# Fitting an antibody Fv to a polyhydroxyalkanoic acid system protein

This site asks one binder to handle two kinds of chemistry. The target, a polyhydroxyalkanoic acid system family protein from Candidatus Accumulibacter, presents strands bearing charged side chains beside largely nonpolar helical surfaces, with loop backbone between them. Any polar group buried here gives up water and needs a partner in return.

Target sequence: MSEIIIRRRHDKSLAEARTAAEHMAGELQEEFGLDYAWDGNRMRFKRPGVTGELTLDEKEVSLSIRLGLLLFAVKPAIERAAHRYFDENFPV

Starting Fv: VH: EVQLLESGGGLEQPGGSLRLSCVVSGFTFSDLDLNWVRQAPGKGLEWVAIINDDDTFIYHADSVKGRFTISRDDSKNTLFLQMNNLRAEDTAVYYCTTAPYEGDPSFLDFWGQGTLVTVSS VL: DIVMTQSPLSLPVSPGEPASISCRSTQSLVFHGVLLLDWYLQKPGQSPQLLIYLASNRASGVPDRFSGSGSGTYFTLKISRVEAEDFGVYYCVQSYNYNYTFGQGTKLEIK

Predicted starting complex, target first:
Amino acid sequence: MSEIIIRRRHDKSLAEARTAAEHMAGELQEEFGLDYAWDGNRMRFKRPGVTGELTLDEKEVSLSIRLGLLLFAVKPAIERAAHRYFDENFPV
Amino acid sequence: EVQLLESGGGLEQPGGSLRLSCVVSGFTFSDLDLNWVRQAPGKGLEWVAIINDDDTFIYHADSVKGRFTISRDDSKNTLFLQMNNLRAEDTAVYYCTTAPYEGDPSFLDFWGQGTLVTVSS
Amino acid sequence: DIVMTQSPLSLPVSPGEPASISCRSTQSLVFHGVLLLDWYLQKPGQSPQLLIYLASNRASGVPDRFSGSGSGTYFTLKISRVEAEDFGVYYCVQSYNYNYTFGQGTKLEIK
């Protein structure tokens, strides 16, 4: 089982951070086919062989993506995209 | 060992209802993504529905959407398929299936023996 | 829906002969360099069992006389020398999205 974890501080309001998270989810959906749904302050992602969770609070955004063992070869692509989308939506 | 045991099949009339059960033993049920796959007599395999480990993602095939509902009860290690408004084309052996690894969609590695549903007048 | 079409639907073969089965999809099954296509064998009276995953990888315990290959929308399962235990119905299946779809099946039978 492979896992990608990214954490980042943010200076947005919670509403602005939620909007940024939805934009990032749309980019992941377009590139990797990940469906998303909100569960309170958490956003969950799912496609065959890939699951993920984004947690959002007033100071921090955290993304966890888990890959099935048979999809290990996809990990570098997803990881690069996740960092790129974080940089675009939650710039330091 | 992982074992999957289906039950609840039988004979019904068109428009009737049945509930299928699949009891899973041998491993942690709450970690599994679970599927129903069916096979009409003399025909090929057809995927019916999936429910993931925490119920946040549920998908049904278009052929059963609105009539069948997949669900799970983790306290009883049981997967269910509620089948309403049955049609003759629903006649099939129904299998419950899972993969051994969470989130691995590439194959359906463990299959039950199946339970037969017959829909006829 | 992604439609999977197998050919042939029936394949008579004598033990010791090679066999080849094809599977075609209505859209590419490439997901970032990975081919999301699996092969199953259903022997008479049994539930299906996995043979090949991700187009070309043999499942545990599957003999090396089985091989898979393919690209994008066209996939092939080959058996270099058919043995008695190989007879049954072979299915391809795509796992590109949750609406998994199977081919119609290819019945490998004694000539």

All structures and outcomes are computed rather than measured, with each effect drawn from a comparison of predicted interfaces. HC and LC mark the antibody's heavy and light chains, and residues without either prefix belong to the target. Numbering is sequential along each chain, not an antibody scheme. Each design is made from the parent, meaning the best design so far.

## HC T56I and LC H32F

HC T56 in CDR-H2 grazes R44. LC H32 in CDR-L1 hydrogen-bonds to the E31 backbone and rests against target F32 and V74. Predicted binding after both substitutions is better than the parent's, and both carry forward.

LC F32 gives up the hydrogen bond but extends its reach to helical A77, I78 and A81, while HC I56 makes only light contacts. Covering that nonpolar patch plausibly outweighs the lost bond, although this design does not separate the two substitutions.

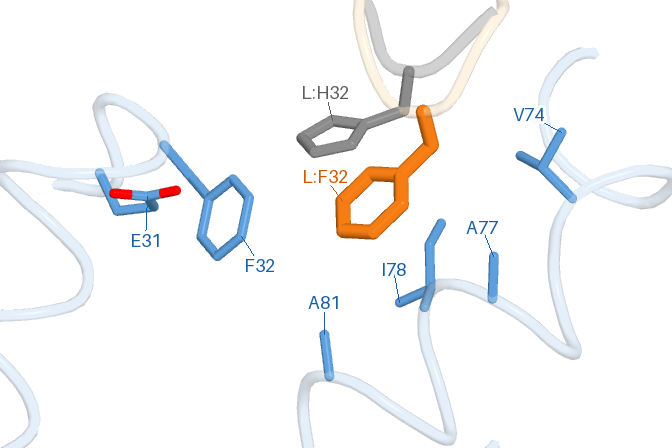
LC H32F, with the old side chain gray, the new one orange, and target E31, F32, V74, A77, I78 and A81 blue. These views use one predicted model apiece and draw its polar contacts as dashes; the text goes by what most predictions agree on, which may be fewer bonds.

## HC G103L, LC L36Q and LC Y96W

HC G103 shares a backbone hydrogen bond with G49, LC L36 brushes R47, and LC Y96 bonds to R47 through its own backbone. The three substitutions tighten the modelled grip, and this design becomes the parent.

HC L103 meets R66 and bonds to the G68 backbone. LC Q36 offers R47 a hydrogen bond that leucine cannot, and LC W96 keeps the backbone bond while spreading its larger ring over target F32 and G33. Any of these may contribute.

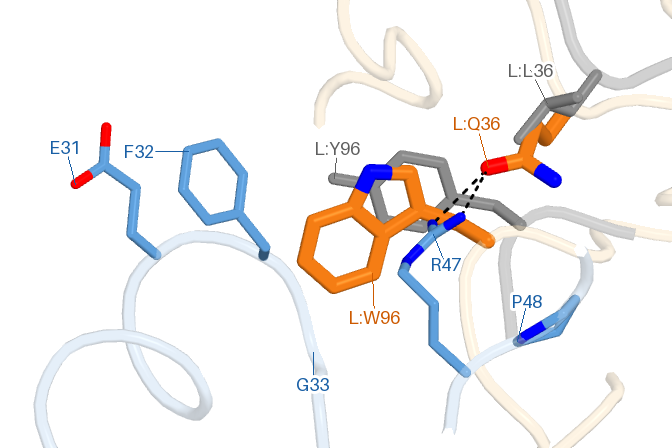
LC Y96W and LC L36Q beside target E31, F32, G33, R47 and P48.

## LC F32H, LC V34I and LC W96Y

LC F32 covers the helical patch, LC V34 touches L71 and V74, and LC W96 lies on target F32 and G33. Judged against the parent, this variant's predicted hold is looser, so it is set aside.

LC H32 regains the E31 bond but leaves A77, I78 and A81. LC I34 loses V74, and LC Y96 keeps only its backbone bond. Reduced nonpolar coverage is the likely cost.

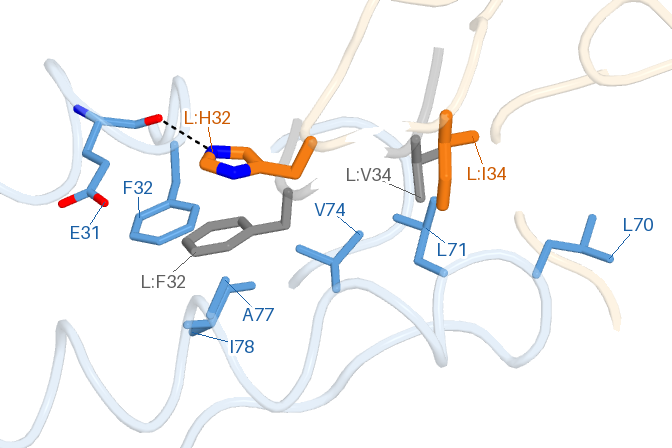
LC F32H and LC V34I near target E31, F32, L71, V74, A77 and I78.

## HC E102F

HC E102 in CDR-H3 pairs with R66 in the starting model, but in the parent it only skims K46, G49 and T51. Phenylalanine here seems to help predicted binding and is kept.

The ring settles against P48, G49 and L71, and LC F31 gains I78, while the salt bridge from HC D33 to K46 disappears. The benefit may come as much from removing an unpaired charge as from adding a ring.

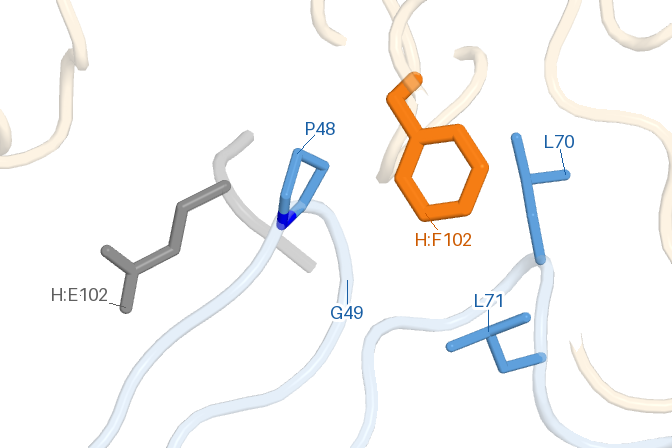
HC E102F, with the old binder laid onto the new pose, beside target P48, G49, L70 and L71.

## HC F57I, LC F32L and LC Y100R

HC F57 spans strand residues D35 to A37 and R44 to K46, LC F32 sits on the helical patch, and LC Y100 grazes P48. The computed effect on binding is a large reduction, and the parent stays.

HC I57 retains only K46, LC L32 only V74 and I78, and LC R100 finds no stable partner. Neighbouring CDR-H2 contacts also go. Branched side chains probably cannot replace the broad faces of the rings.

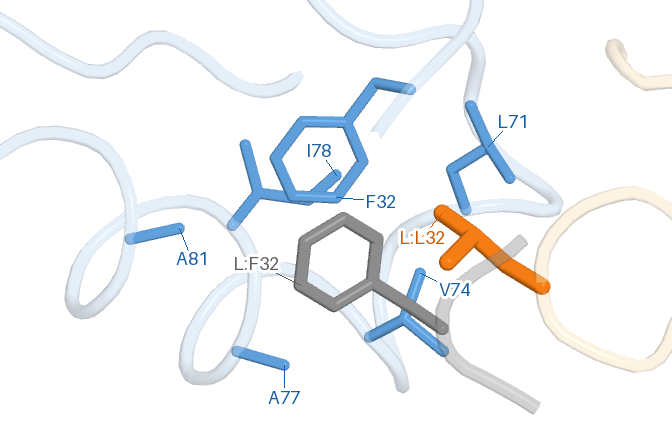
LC F32L among target F32, L71, V74, A77, I78 and A81.

## HC F102D, LC Q36L and LC W96Y

HC F102 contacts P48, G49 and L71, LC Q36 bonds to R47, and LC W96 covers target F32 and G33. Replacing them lowers predicted affinity, and none of the substitutions is kept.

HC D102 has no lasting contact, and both the glutamine's hydrogen bond and the tryptophan's packing vanish. HC D33 regains K46, which apparently does not compensate.

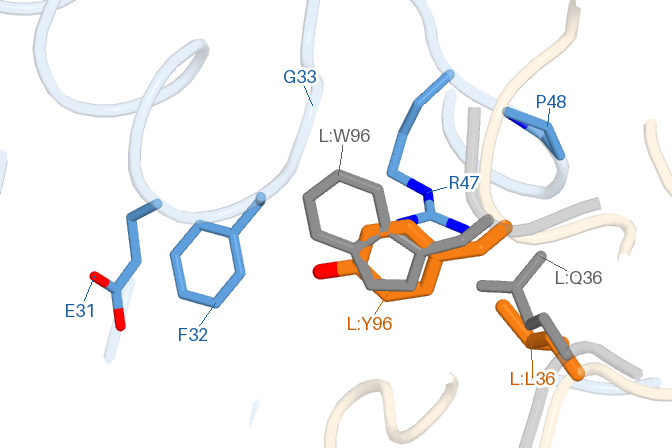
LC W96Y and LC Q36L with target E31, F32, G33, R47 and P48.

## LC W96L

LC W96 in CDR-L3 meets target F32 and G33 with its ring, and R47 with its backbone. Predicted binding with leucine is worse than the parent's, so tryptophan stays.

The backbone bond survives but the packing does not. As a single substitution, this suggests that the indole itself matters, probably because a wide, flat ring can lie close against glycine.

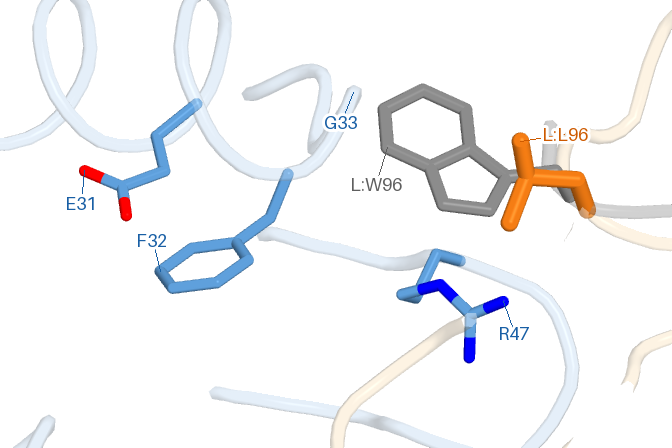
LC W96L beside target E31, F32, G33 and R47.

## HC F57L, HC L103Q and LC F31Y

HC F57 lies across the strands, and HC L103 now bonds to the L69 backbone. LC F31 nestles among target F32, R47, V50, L71 and I78. These substitutions greatly loosen the modelled grip and are dropped.

HC L57 loses D35, R44 and F45, whereas HC Q103 preserves the backbone bond. LC Y31 bonds to the target F32 backbone but leaves I78. Thinner strand coverage and a hydroxyl in a mostly nonpolar pocket are both plausible causes.

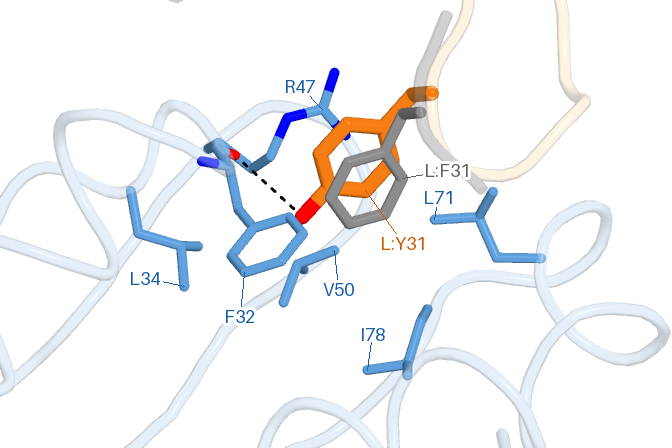
LC F31Y among target F32, L34, R47, V50, L71 and I78.

## LC F31Y, LC W96L and LC Y98Q

LC F31 fills its pocket, LC W96 covers target F32 and G33, and LC Y98 lines K46 to P48 while bonding to the R47 backbone. The variant's predicted hold is looser, and the parent stands.

LC Y31 trades V50, L71 and I78 for V74 and a backbone hydrogen bond. LC L96 loses the ring's packing, and LC Q98 retains only P48. The penalty may be spread over all three.

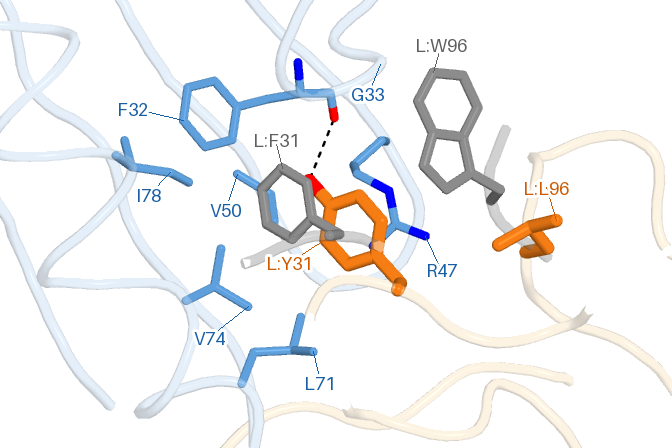
LC F31Y and LC W96L near target F32, G33, R47, V50, L71, V74 and I78.

## LC F32L

LC F32 touches target F32, V74, A77, I78 and A81. Leucine here seems to hurt predicted binding badly and is not kept.

The side chain itself loses only A81, but LC V34 also leaves V74, and LC W96 leaves target F32 and G33. Hydrophobicity alone appears insufficient, and the ring may help seat its neighbours.

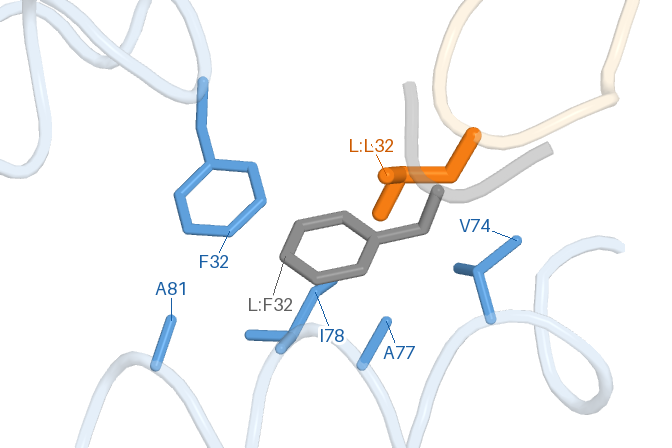
LC F32L against target F32, V74, A77, I78 and A81.

## HC N52M, LC V34Q and LC W96R

HC N52 rests on K46, LC V34 on L71 and V74, and LC W96 on target F32 and G33. The effect on computed binding is a steep reduction, leaving the parent in place.

HC M52 still meets K46, and LC Q34 exchanges L71 for a bond to the L70 backbone. LC R96 bonds to the target F32 backbone but brings positive charge close to R47. Repulsion likely compounds the lost packing.

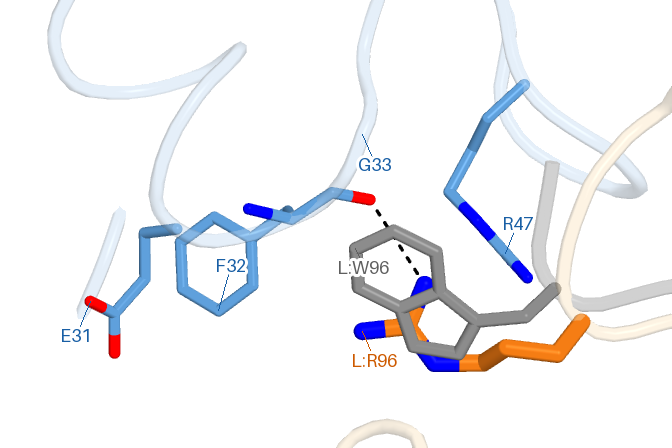
LC W96R with target E31, F32, G33 and R47.

## HC F102V

HC F102 lies against P48, G49 and L71. Valine leaves predicted affinity about unchanged, and the parent is retained.

HC V102 makes no steady contact, so the ring's packing appears dispensable. This supports the inference that the earlier gain here comes largely from removing glutamate.

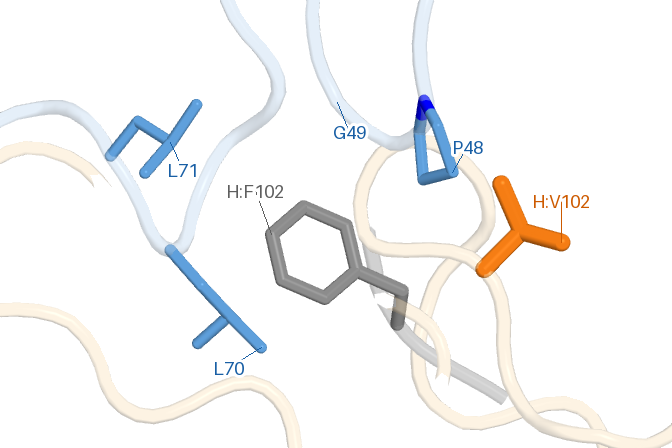
HC F102V beside target P48, G49, L70 and L71.

## HC L103G, LC F32H and LC W96Y

HC L103 bonds to the L69 backbone, while LC F32 and LC W96 both contact target F32. With all three returned to their starting residues, predicted binding is far worse than the parent's, and the design is dropped.

HC G103 merely brushes L69, LC H32 withdraws from A77, I78 and A81, and LC Y96 loses the indole's packing. These losses probably act together.

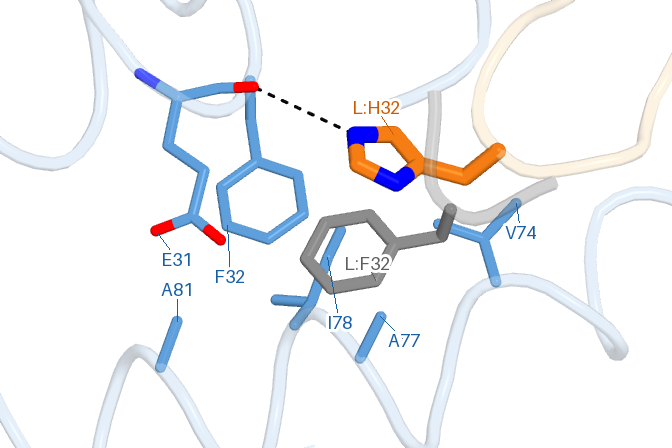
LC F32H near target E31, F32, V74, A77, I78 and A81.

## LC F32H and LC W96Y

Here HC L103 remains, while LC F32 on the helical patch and LC W96 over G33 revert. The modelled grip is sharply loosened, and the parent stays.

The same light-chain packing disappears, so a large loss does not require the glycine substitution. The restored E31 hydrogen bond again seems a poor exchange for nonpolar burial.

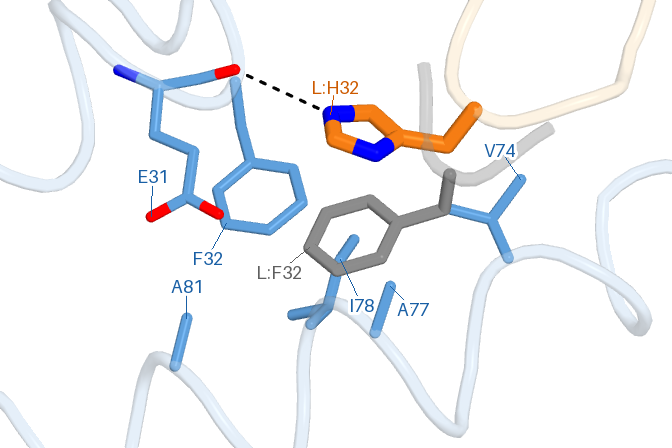
LC F32H shown with target E31, F32, V74, A77, I78 and A81.

## HC Y101Q, LC S95Y and LC N97S

HC Y101 has no stable target contact, and LC S95 and LC N97 only skim P48. The predicted hold is neither firmer nor looser, so the parent is unchanged.

HC Q101 grazes L70, and both light-chain positions stay marginal. HC F102 gains a backbone bond to L70 as HC D53 loses its salt bridge to K46. The substituted positions seem peripheral.

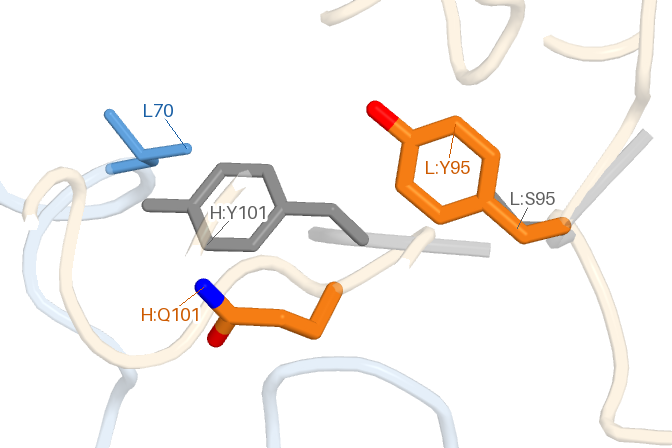
HC Y101Q and LC S95Y with target L70.

## HC F102G and LC F31L

HC F102 touches P48, G49 and L71, and LC F31 reaches past R47 to V50, L71 and I78. This pair of substitutions seems to hurt predicted binding severely and is discarded.

HC G102 only brushes P48. LC L31 keeps just target F32 and R47, and LC F32 slips off A77 and A81. Since valine is tolerated at HC 102, the emptied pocket is the likelier cause, though glycine could also loosen CDR-H3.

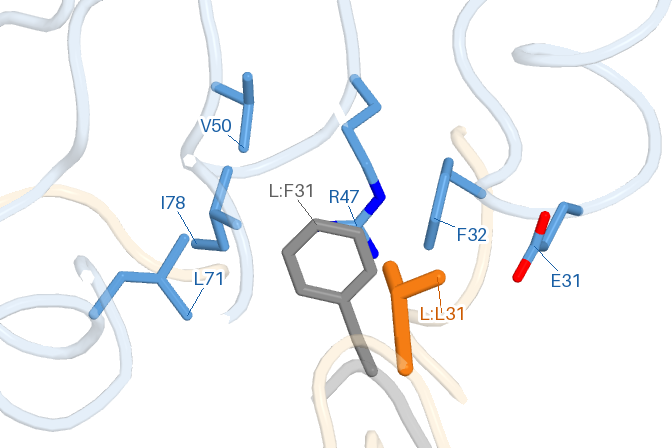
LC F31L among target E31, F32, R47, V50, L71 and I78.

## HC Y59R, HC F102Y and LC F32P

HC Y59 hydrogen-bonds to D35, HC F102 contacts P48, G49 and L71, and LC F32 covers the helical patch. The expected effect on binding is a reduction, and the parent remains.

HC R59 forms a salt bridge with D35, but HC Y102 makes only glancing contacts and LC P32 misses I78 and A81. Lost packing probably outweighs any benefit from the new charge pair.

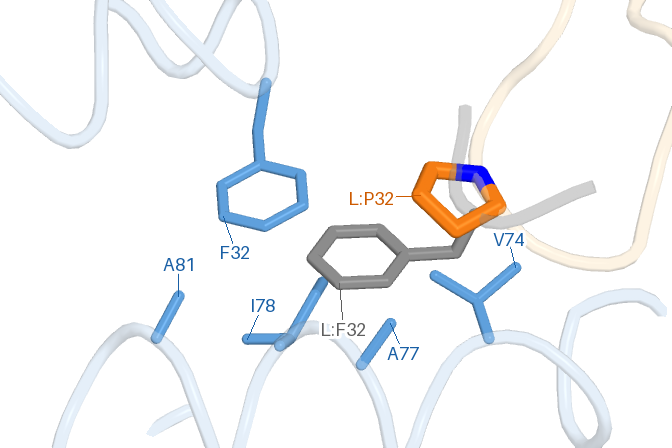
LC F32P against target F32, V74, A77, I78 and A81.

## HC L103F, LC F31Q and LC Y98L

HC L103 bonds to the L69 backbone, LC F31 occupies its pocket, and LC Y98 lies along K46 to P48. These substitutions lower predicted affinity greatly and are not carried forward.

HC F103 and LC L98 each lose a hydrogen bond to target backbone. LC Q31 bonds to R47 and the target F32 backbone but abandons V50, L71 and I78. New polar bonds apparently cannot repay these losses.

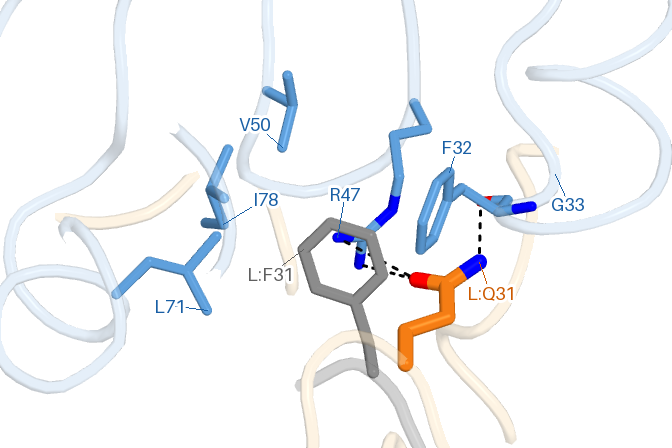
LC F31Q beside target F32, G33, R47, V50, L71 and I78.

## What this target wants from a binder

The best design carries HC T56I, HC E102F, HC G103L, LC H32F, LC L36Q and LC Y96W. It is predicted to bind far better than the start, with a confidently modelled interface.

Final Fv: VH: EVQLLESGGGLEQPGGSLRLSCVVSGFTFSDLDLNWVRQAPGKGLEWVAIINDDDIFIYHADSVKGRFTISRDDSKNTLFLQMNNLRAEDTAVYYCTTAPYFLDPSFLDFWGQGTLVTVSS VL: DIVMTQSPLSLPVSPGEPASISCRSTQSLVFFGVLQLDWYLQKPGQSPQLLIYLASNRASGVPDRFSGSGSGTYFTLKISRVEAEDFGVYYCVQSWNYNYTFGQGTKLEIK

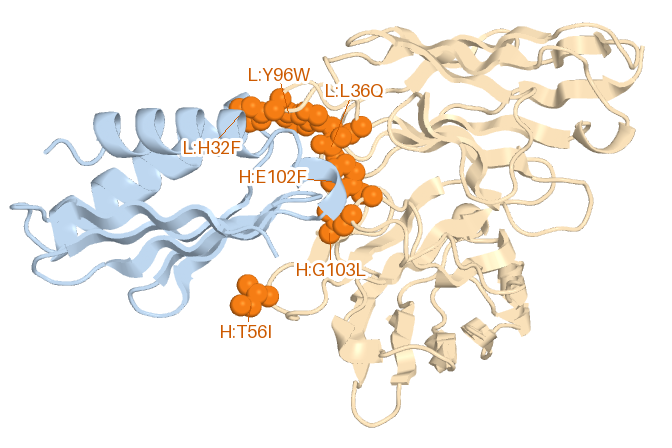
The whole final complex, with the target pale blue, the binder pale orange, and side chains that differ from the start as orange spheres.

The predictions favor light-chain aromatics gathered around target F32. Single substitutions support phenylalanine at LC 32, covering V74, A77, I78 and A81, and tryptophan at LC 96, over G33. Combined substitutions also point to phenylalanine at LC 31 for the pocket at V50, L71 and I78, phenylalanine at HC 57 across the strands, and tyrosine at LC 98 along K46 to P48.

Polar groups in the favored model face charged partners: LC Q36 meets R47, HC Y59 meets D35, and HC D53 and HC D54 pair with K46. HC L103 contributes a backbone bond, while HC 102 accepts either phenylalanine or valine.

The predictions argue against replacing the key rings with smaller aliphatic side chains or trading their packing for hydrogen bonds. More tentatively, they disfavor an acid at HC 102 and a positive charge beside R47.